Biochemist: Which surface of the target does this binder cover? The target is a pseudouridine synthase from Muribacter muris, and the design is a 66-residue minibinder.

Target sequence: MKKSLVALAFLSASVFASSEPQVSQTIPQNAPVLRFGVVDTSNKIAQEVGLTYSIANKHHELCWTAFNLPFQMQNKVVEVFISPKAAQFTSAGATVAYSKDKKTHTITTMMPNRQETVGKCWRFDKNDPLGKYKVDIRVDDIIFPTQTFELVK

Starting binder: MTYEDKIQRLLLGLVSSDEEFDELMSNEEFKRAVLRAYRKTENPTDKAVFAYYYRQAERRLRERRQ

Structural biologist: It covers a patch of strands and their neighbouring loops. Binder helix 1 lies against target I45 and A46, and helix 3 touches target I27. Helix 4 runs across target R35, V33 and F67 to the loop carrying Q115 and E116. Every structure and outcome here is computed, not measured. Each mutant of the binder is compared with the parent, the best design so far.

Biochemist: Is D46L/Q56R likely to harm binding?

Structural biologist: Yes, likely harmful, so the parent stays. Binder D46 forms a salt bridge with target R35, and binder Q56 hydrogen-bonds to target E116. Leucine cannot pair with a charge, which may explain the loss, but the mutant cannot be placed reliably and either mutation could be responsible.

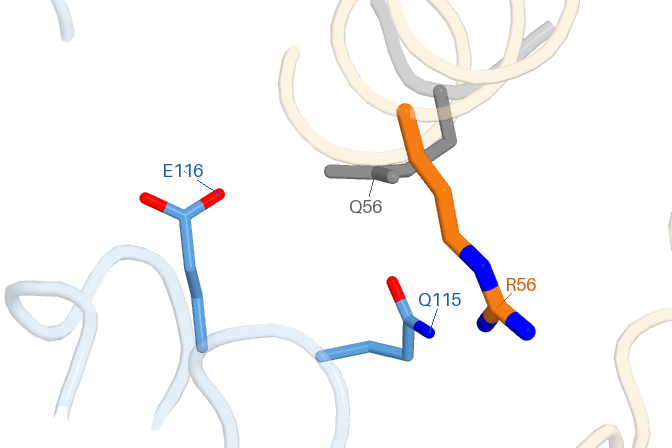
Q56R near target Q115 and E116, with the old side chain gray, the new one orange and target residues blue. In every panel, a dashed line is a polar contact in that particular model; the discussion ignores those that don't recur across predictions.

Biochemist: Tighter or looser predicted binding after Y53E/R62D?

Structural biologist: Much looser, and both are dropped. Binder Y53 rests on target F67, while binder R62 has no stable partner. Putting a carboxylate against a phenyl ring is the likelier problem, though the mutations come together and the mutant's position on the target is uncertain.

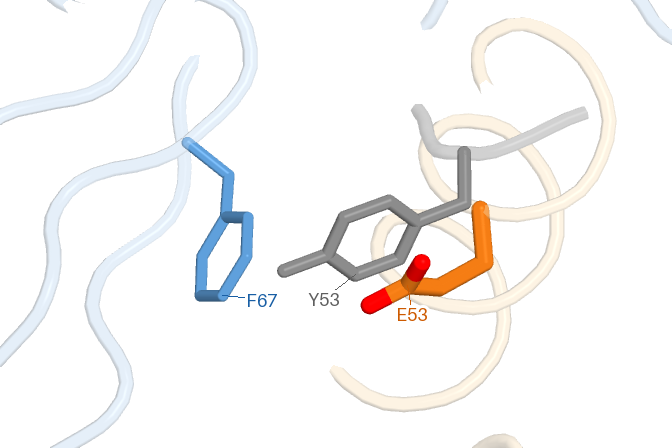
Y53E with target F67.

Biochemist: Is R9E/F21Y/Y52F expected to bind worse than the parent?

Structural biologist: No, better, and it becomes the parent. Binder positions 9 and 21 still touch target I45 and Q115, respectively. Binder F52 gives up the tyrosine's hydrogen bond to the backbone of target Q115, but keeps its packing on F67, N68 and T117 and adds E116. Binder Q8, T45 and R55 also gain contacts. This mutant cannot tell us which mutation helps.

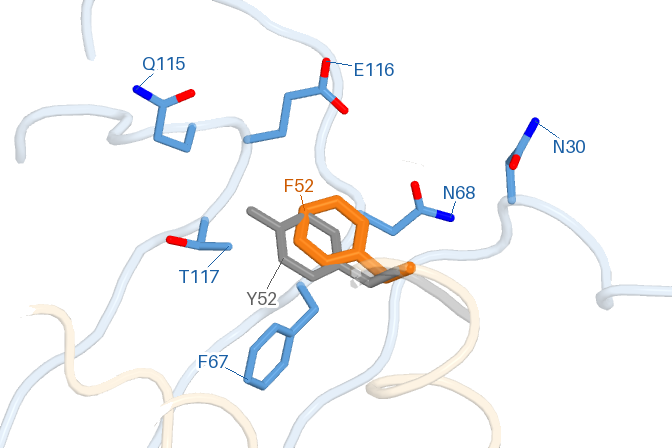
Y52F among target N30, F67, N68, Q115, E116 and T117.

Biochemist: Is the predicted effect of D5S/L12I on affinity positive, negative or null?

Structural biologist: Negative, so neither is kept. Binder S5 still touches target I45, although binder M1 no longer does. Binder I12 holds target V39, A46 and E48 but loses R35 and Q47. Isoleucine branches closer to the backbone than leucine and may fit less well, though D5S could contribute.

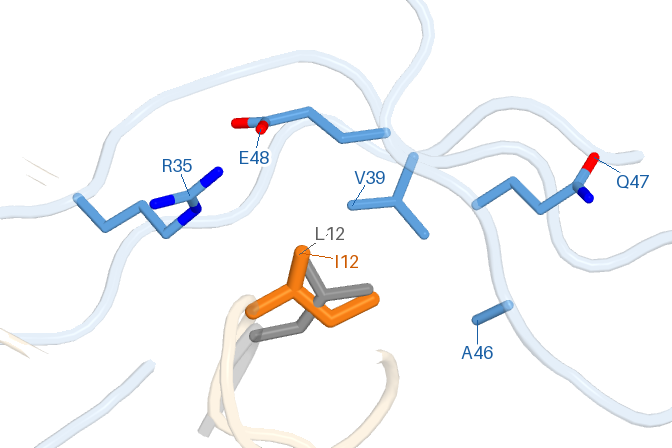
L12I with target R35, V39, A46, Q47 and E48.

Biochemist: Does M1L/L12W lose or gain affinity in the predictions?

Structural biologist: Neither, and the parent stands. Binder L1 touches target K44 and I45 just as methionine does. Binder W12 trades target A46 and Q47 for F36, G37 and C63, keeping its backbone hydrogen bond to T65. There seems to be room for a large ring, with no net reward.

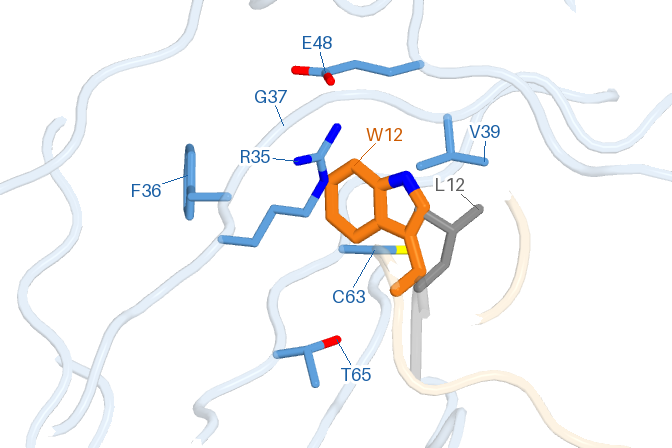
L12W with target R35, F36, G37, V39, E48, C63 and T65.

Biochemist: Is L14Y likely to hurt binding?

Structural biologist: No, it likely helps, and it is carried forward. In the parent, L14 sits in the loop after helix 1 and only grazes target A46, whereas tyrosine packs against it. The longer side chain probably covers that small nonpolar residue better, even though binder Q8 and L12 each lose a contact.

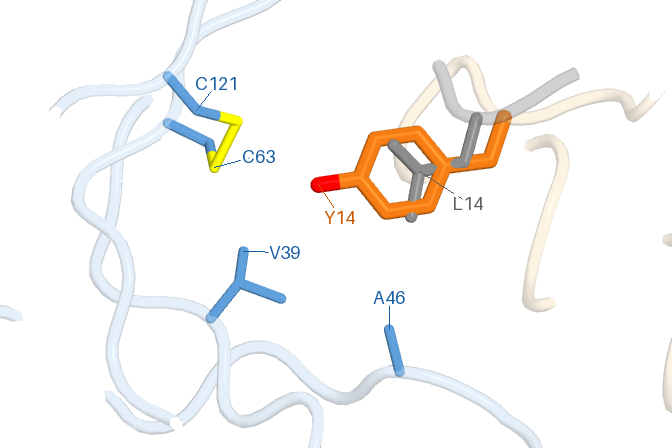
L14Y near target V39, A46, C63 and C121.

Biochemist: Should E9W/Q56N make binding tighter or looser?

Structural biologist: Far looser, by prediction, so both are discarded. Binder W9 still lies on target I45. Binder N56, one methylene shorter than glutamine, hardly reaches target E116 and loses the hydrogen bond. The salt bridge from binder R59 to E116 goes too. That weakened polar site is a plausible cause, but the tryptophan is not cleared.

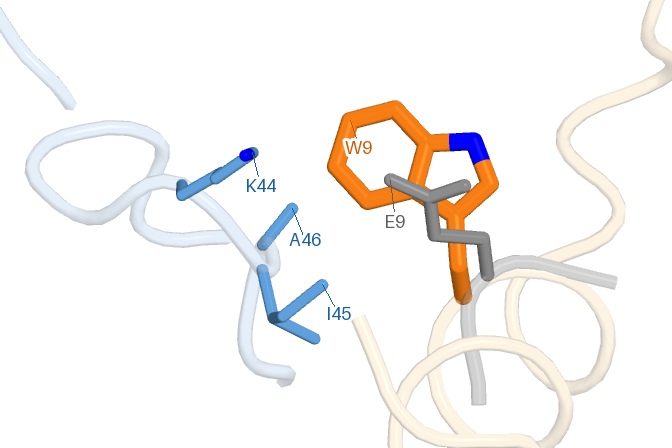
E9W beside target K44, I45 and A46.

Biochemist: Is the modelled binding worse after D5E/F52Y?

Structural biologist: Yes, much worse, and the parent is unchanged. Binder E5 stays on target I45. Binder Y52 regains the hydrogen bond to the backbone of target Q115 and packs on T117 in place of E116, while binder R55 loses a hydrogen bond to the backbone of target I27. The hydroxyl may shift how helix 4 sits, though D5E could share the blame.

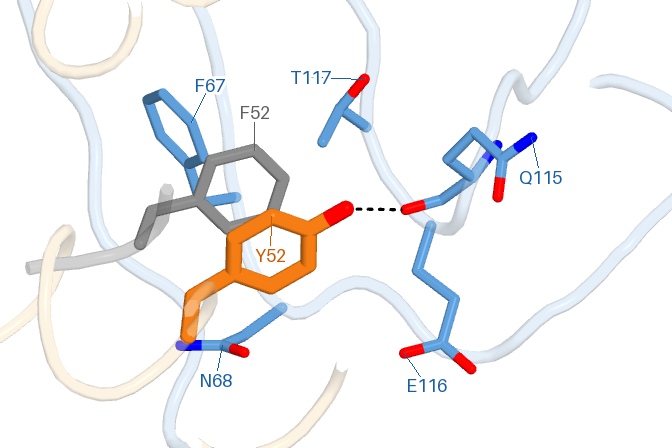
F52Y with target F67, N68, Q115, E116 and T117.

Biochemist: Is the computed effect of Y14R/V49I positive, negative or null?

Structural biologist: Positive, and this is the new parent. Binder R14 still packs on target A46, presumably through its aliphatic stem, so a ring is not required there. Binder I49, with one more carbon than valine, keeps target F67 and also reaches R35, as does binder L12. Fuller packing on the strands may help, but the two mutations are not separated.

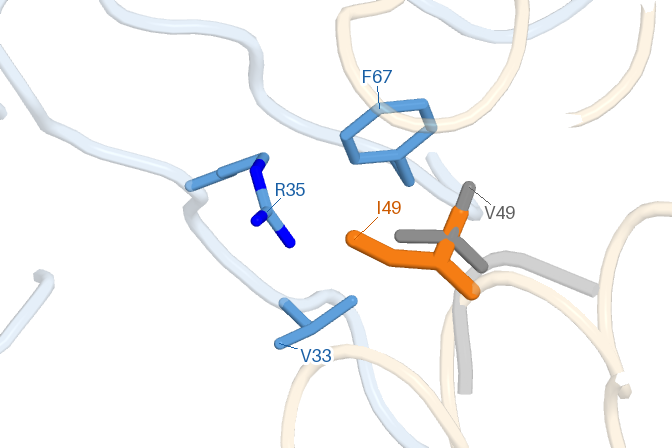
V49I with target V33, R35 and F67.

Biochemist: Is F50L/R64L predicted to lose or gain affinity?

Structural biologist: It gains, and both mutations are kept. Neither of these helix 4 positions has a lasting contact with the target, before or after. Binder L11 swaps packing on target R35 for a backbone hydrogen bond to it, binder L12 leaves R35, and binder R60 loses its hydrogen bond to target Q115. The contacts don't explain the gain, which may arise within the binder's own fold.

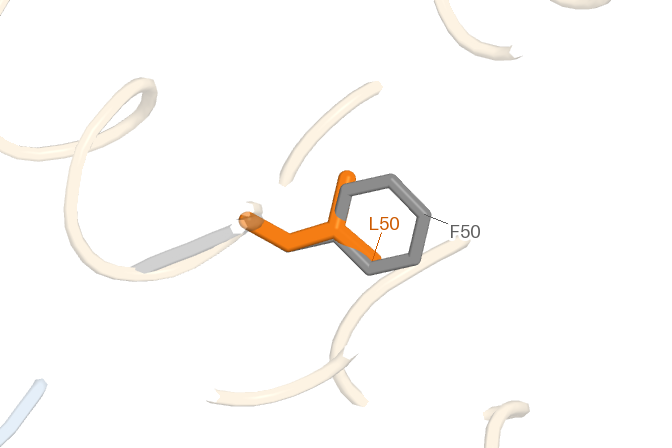
F50L, with no target residue near enough to be drawn.

Biochemist: Is K47Q likely to damage binding?

Structural biologist: No, likely neutral, and we stay with the parent. Binder K47 just brushes target N30, and glutamine finds no regular partner. A charge at the edge of the interface apparently matters little here.

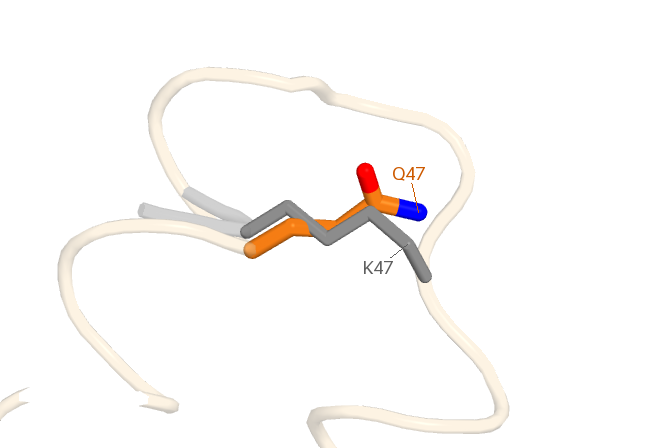
K47Q, with no target residue within drawing range.

Biochemist: Tighter or looser modelled binding with Q8R/F52Y?

Structural biologist: Looser, so neither is adopted. Binder R8 largely slips off target I45. Binder Y52 hydrogen-bonds to target E116 and the Q115 backbone but stops packing on F67 and T117, and binder Q56 and R59 both lose their hold on E116. Tyrosine here has now accompanied a loss twice, which points to the hydroxyl, though each time with a second mutation.

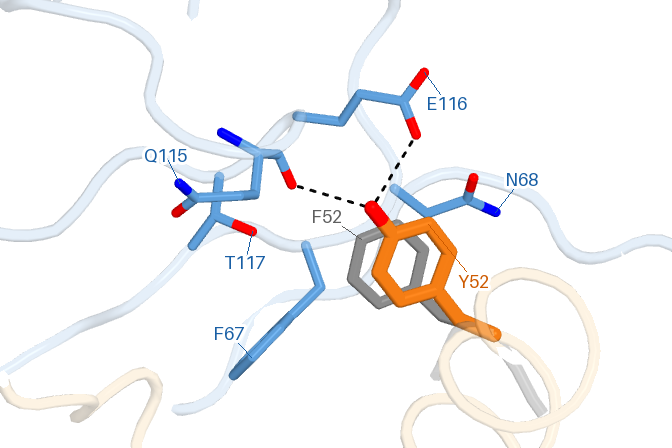
F52Y beside target F67, N68, Q115, E116 and T117.

Biochemist: Is F52N predicted to bind worse than the parent?

Structural biologist: Yes, worse, so phenylalanine stays. Binder N52 hydrogen-bonds to target N68 and E116 but gives up packing on F67 and T117, and binder Q56 loses its bond to E116. As a single mutation, it suggests that new hydrogen bonds cannot replace a nonpolar ring at this site.

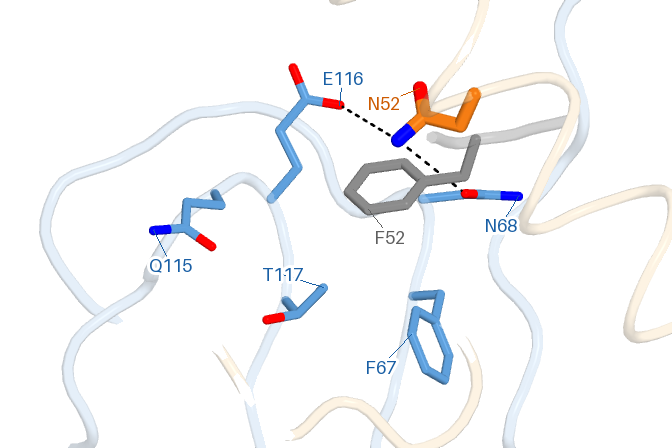
F52N among target F67, N68, Q115, E116 and T117.

Biochemist: Is the expected effect of I49V/R55F on affinity positive, negative or null?

Structural biologist: Null, and the parent remains. Binder V49 keeps target F67 but loses R35, which binder T45 now touches. Binder R55 hydrogen-bonds to the backbone of target P28 and packs on Q29, whereas F55 lies against I27. Either both mutations are mild or they offset each other, so isoleucine at binder position 49 is not established as necessary.

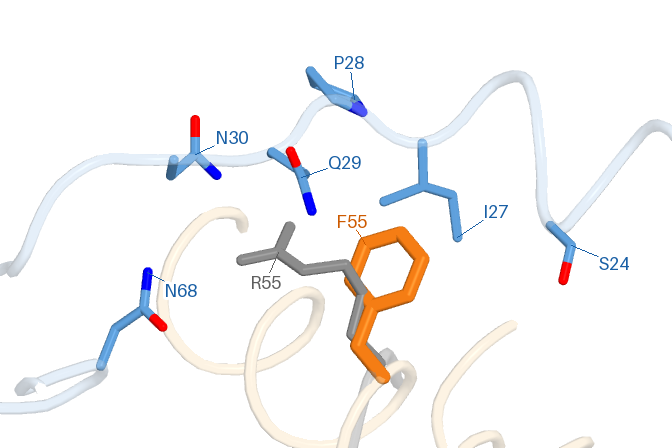
R55F near target S24, I27, P28, Q29, N30 and N68.

Biochemist: Does M1W/R39H lose or gain computed affinity?

Structural biologist: Neither, so it is not taken forward. Binder W1 loses the methionine's contact with target I45. In helix 3, binder H39 gains a hydrogen bond to target Q25, where arginine has no steady partner. Both changes are peripheral and may be too small to matter, or may cancel.

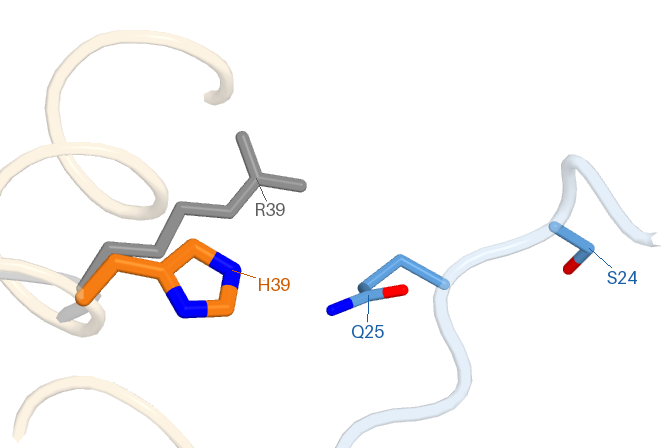
R39H with target S24 and Q25.

Biochemist: Is L12P likely to harm binding?

Structural biologist: Yes, likely harmful, and leucine stays. Binder P12 keeps the backbone hydrogen bond to target T65 but packs on E48 instead of A46 and Q47. Binder L11 also loses its backbone hydrogen bond to target R35. Proline lacks an amide hydrogen and constrains the backbone, so it probably distorts the end of helix 1.

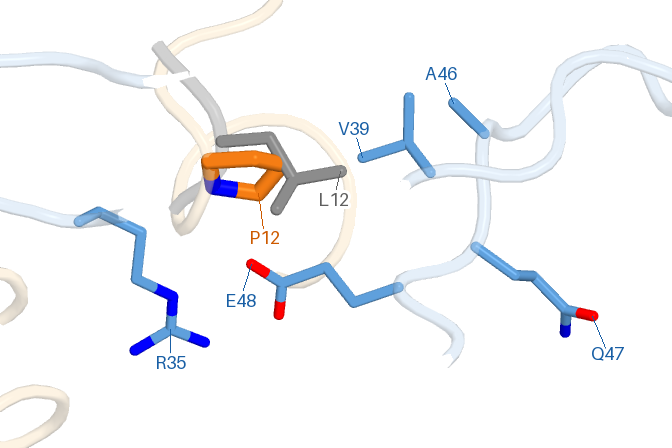
L12P with target R35, V39, A46, Q47 and E48.

Biochemist: Which design comes out best overall?

Structural biologist: The parent carrying R9E/L14R/F21Y/V49I/F50L/Y52F/R64L. It is predicted to bind far better than the start, with a confidently modelled interface.

Final binder: MTYEDKIQELLLGRVSSDEEYDELMSNEEFKRAVLRAYRKTENPTDKAILAFYYRQAERRLRELRQ

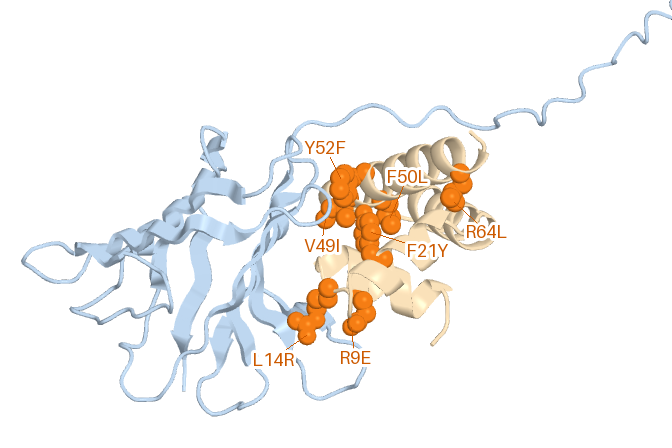
The final complex, with the target pale blue, the binder pale orange and side chains that differ from the start as orange spheres.

Biochemist: What does this target want from a binder?

Structural biologist: The predictions favor nonpolar packing around target F67, using phenylalanine at binder position 52, tyrosine at 53, and isoleucine or valine at 49. Polar contacts flank that patch: binder D46 pairs with target R35, and binder Q56 and R59 hold target E116. The support for D46, Y53 and Q56 comes from double mutants, so it is less certain.

Near target A46, they favor a long side chain at binder position 14, tyrosine or arginine, and leucine at 12, where tryptophan also seems tolerated. Binder L11 and L12 add backbone hydrogen bonds to target R35 and T65. Binder positions 1, 39, 47 and 55 look more forgiving.

The predictions argue against asparagine at binder position 52 and proline at 12. More tentatively, they disfavor tyrosine at 52, isoleucine at 12, an acid at 53, and replacing D46 or Q56.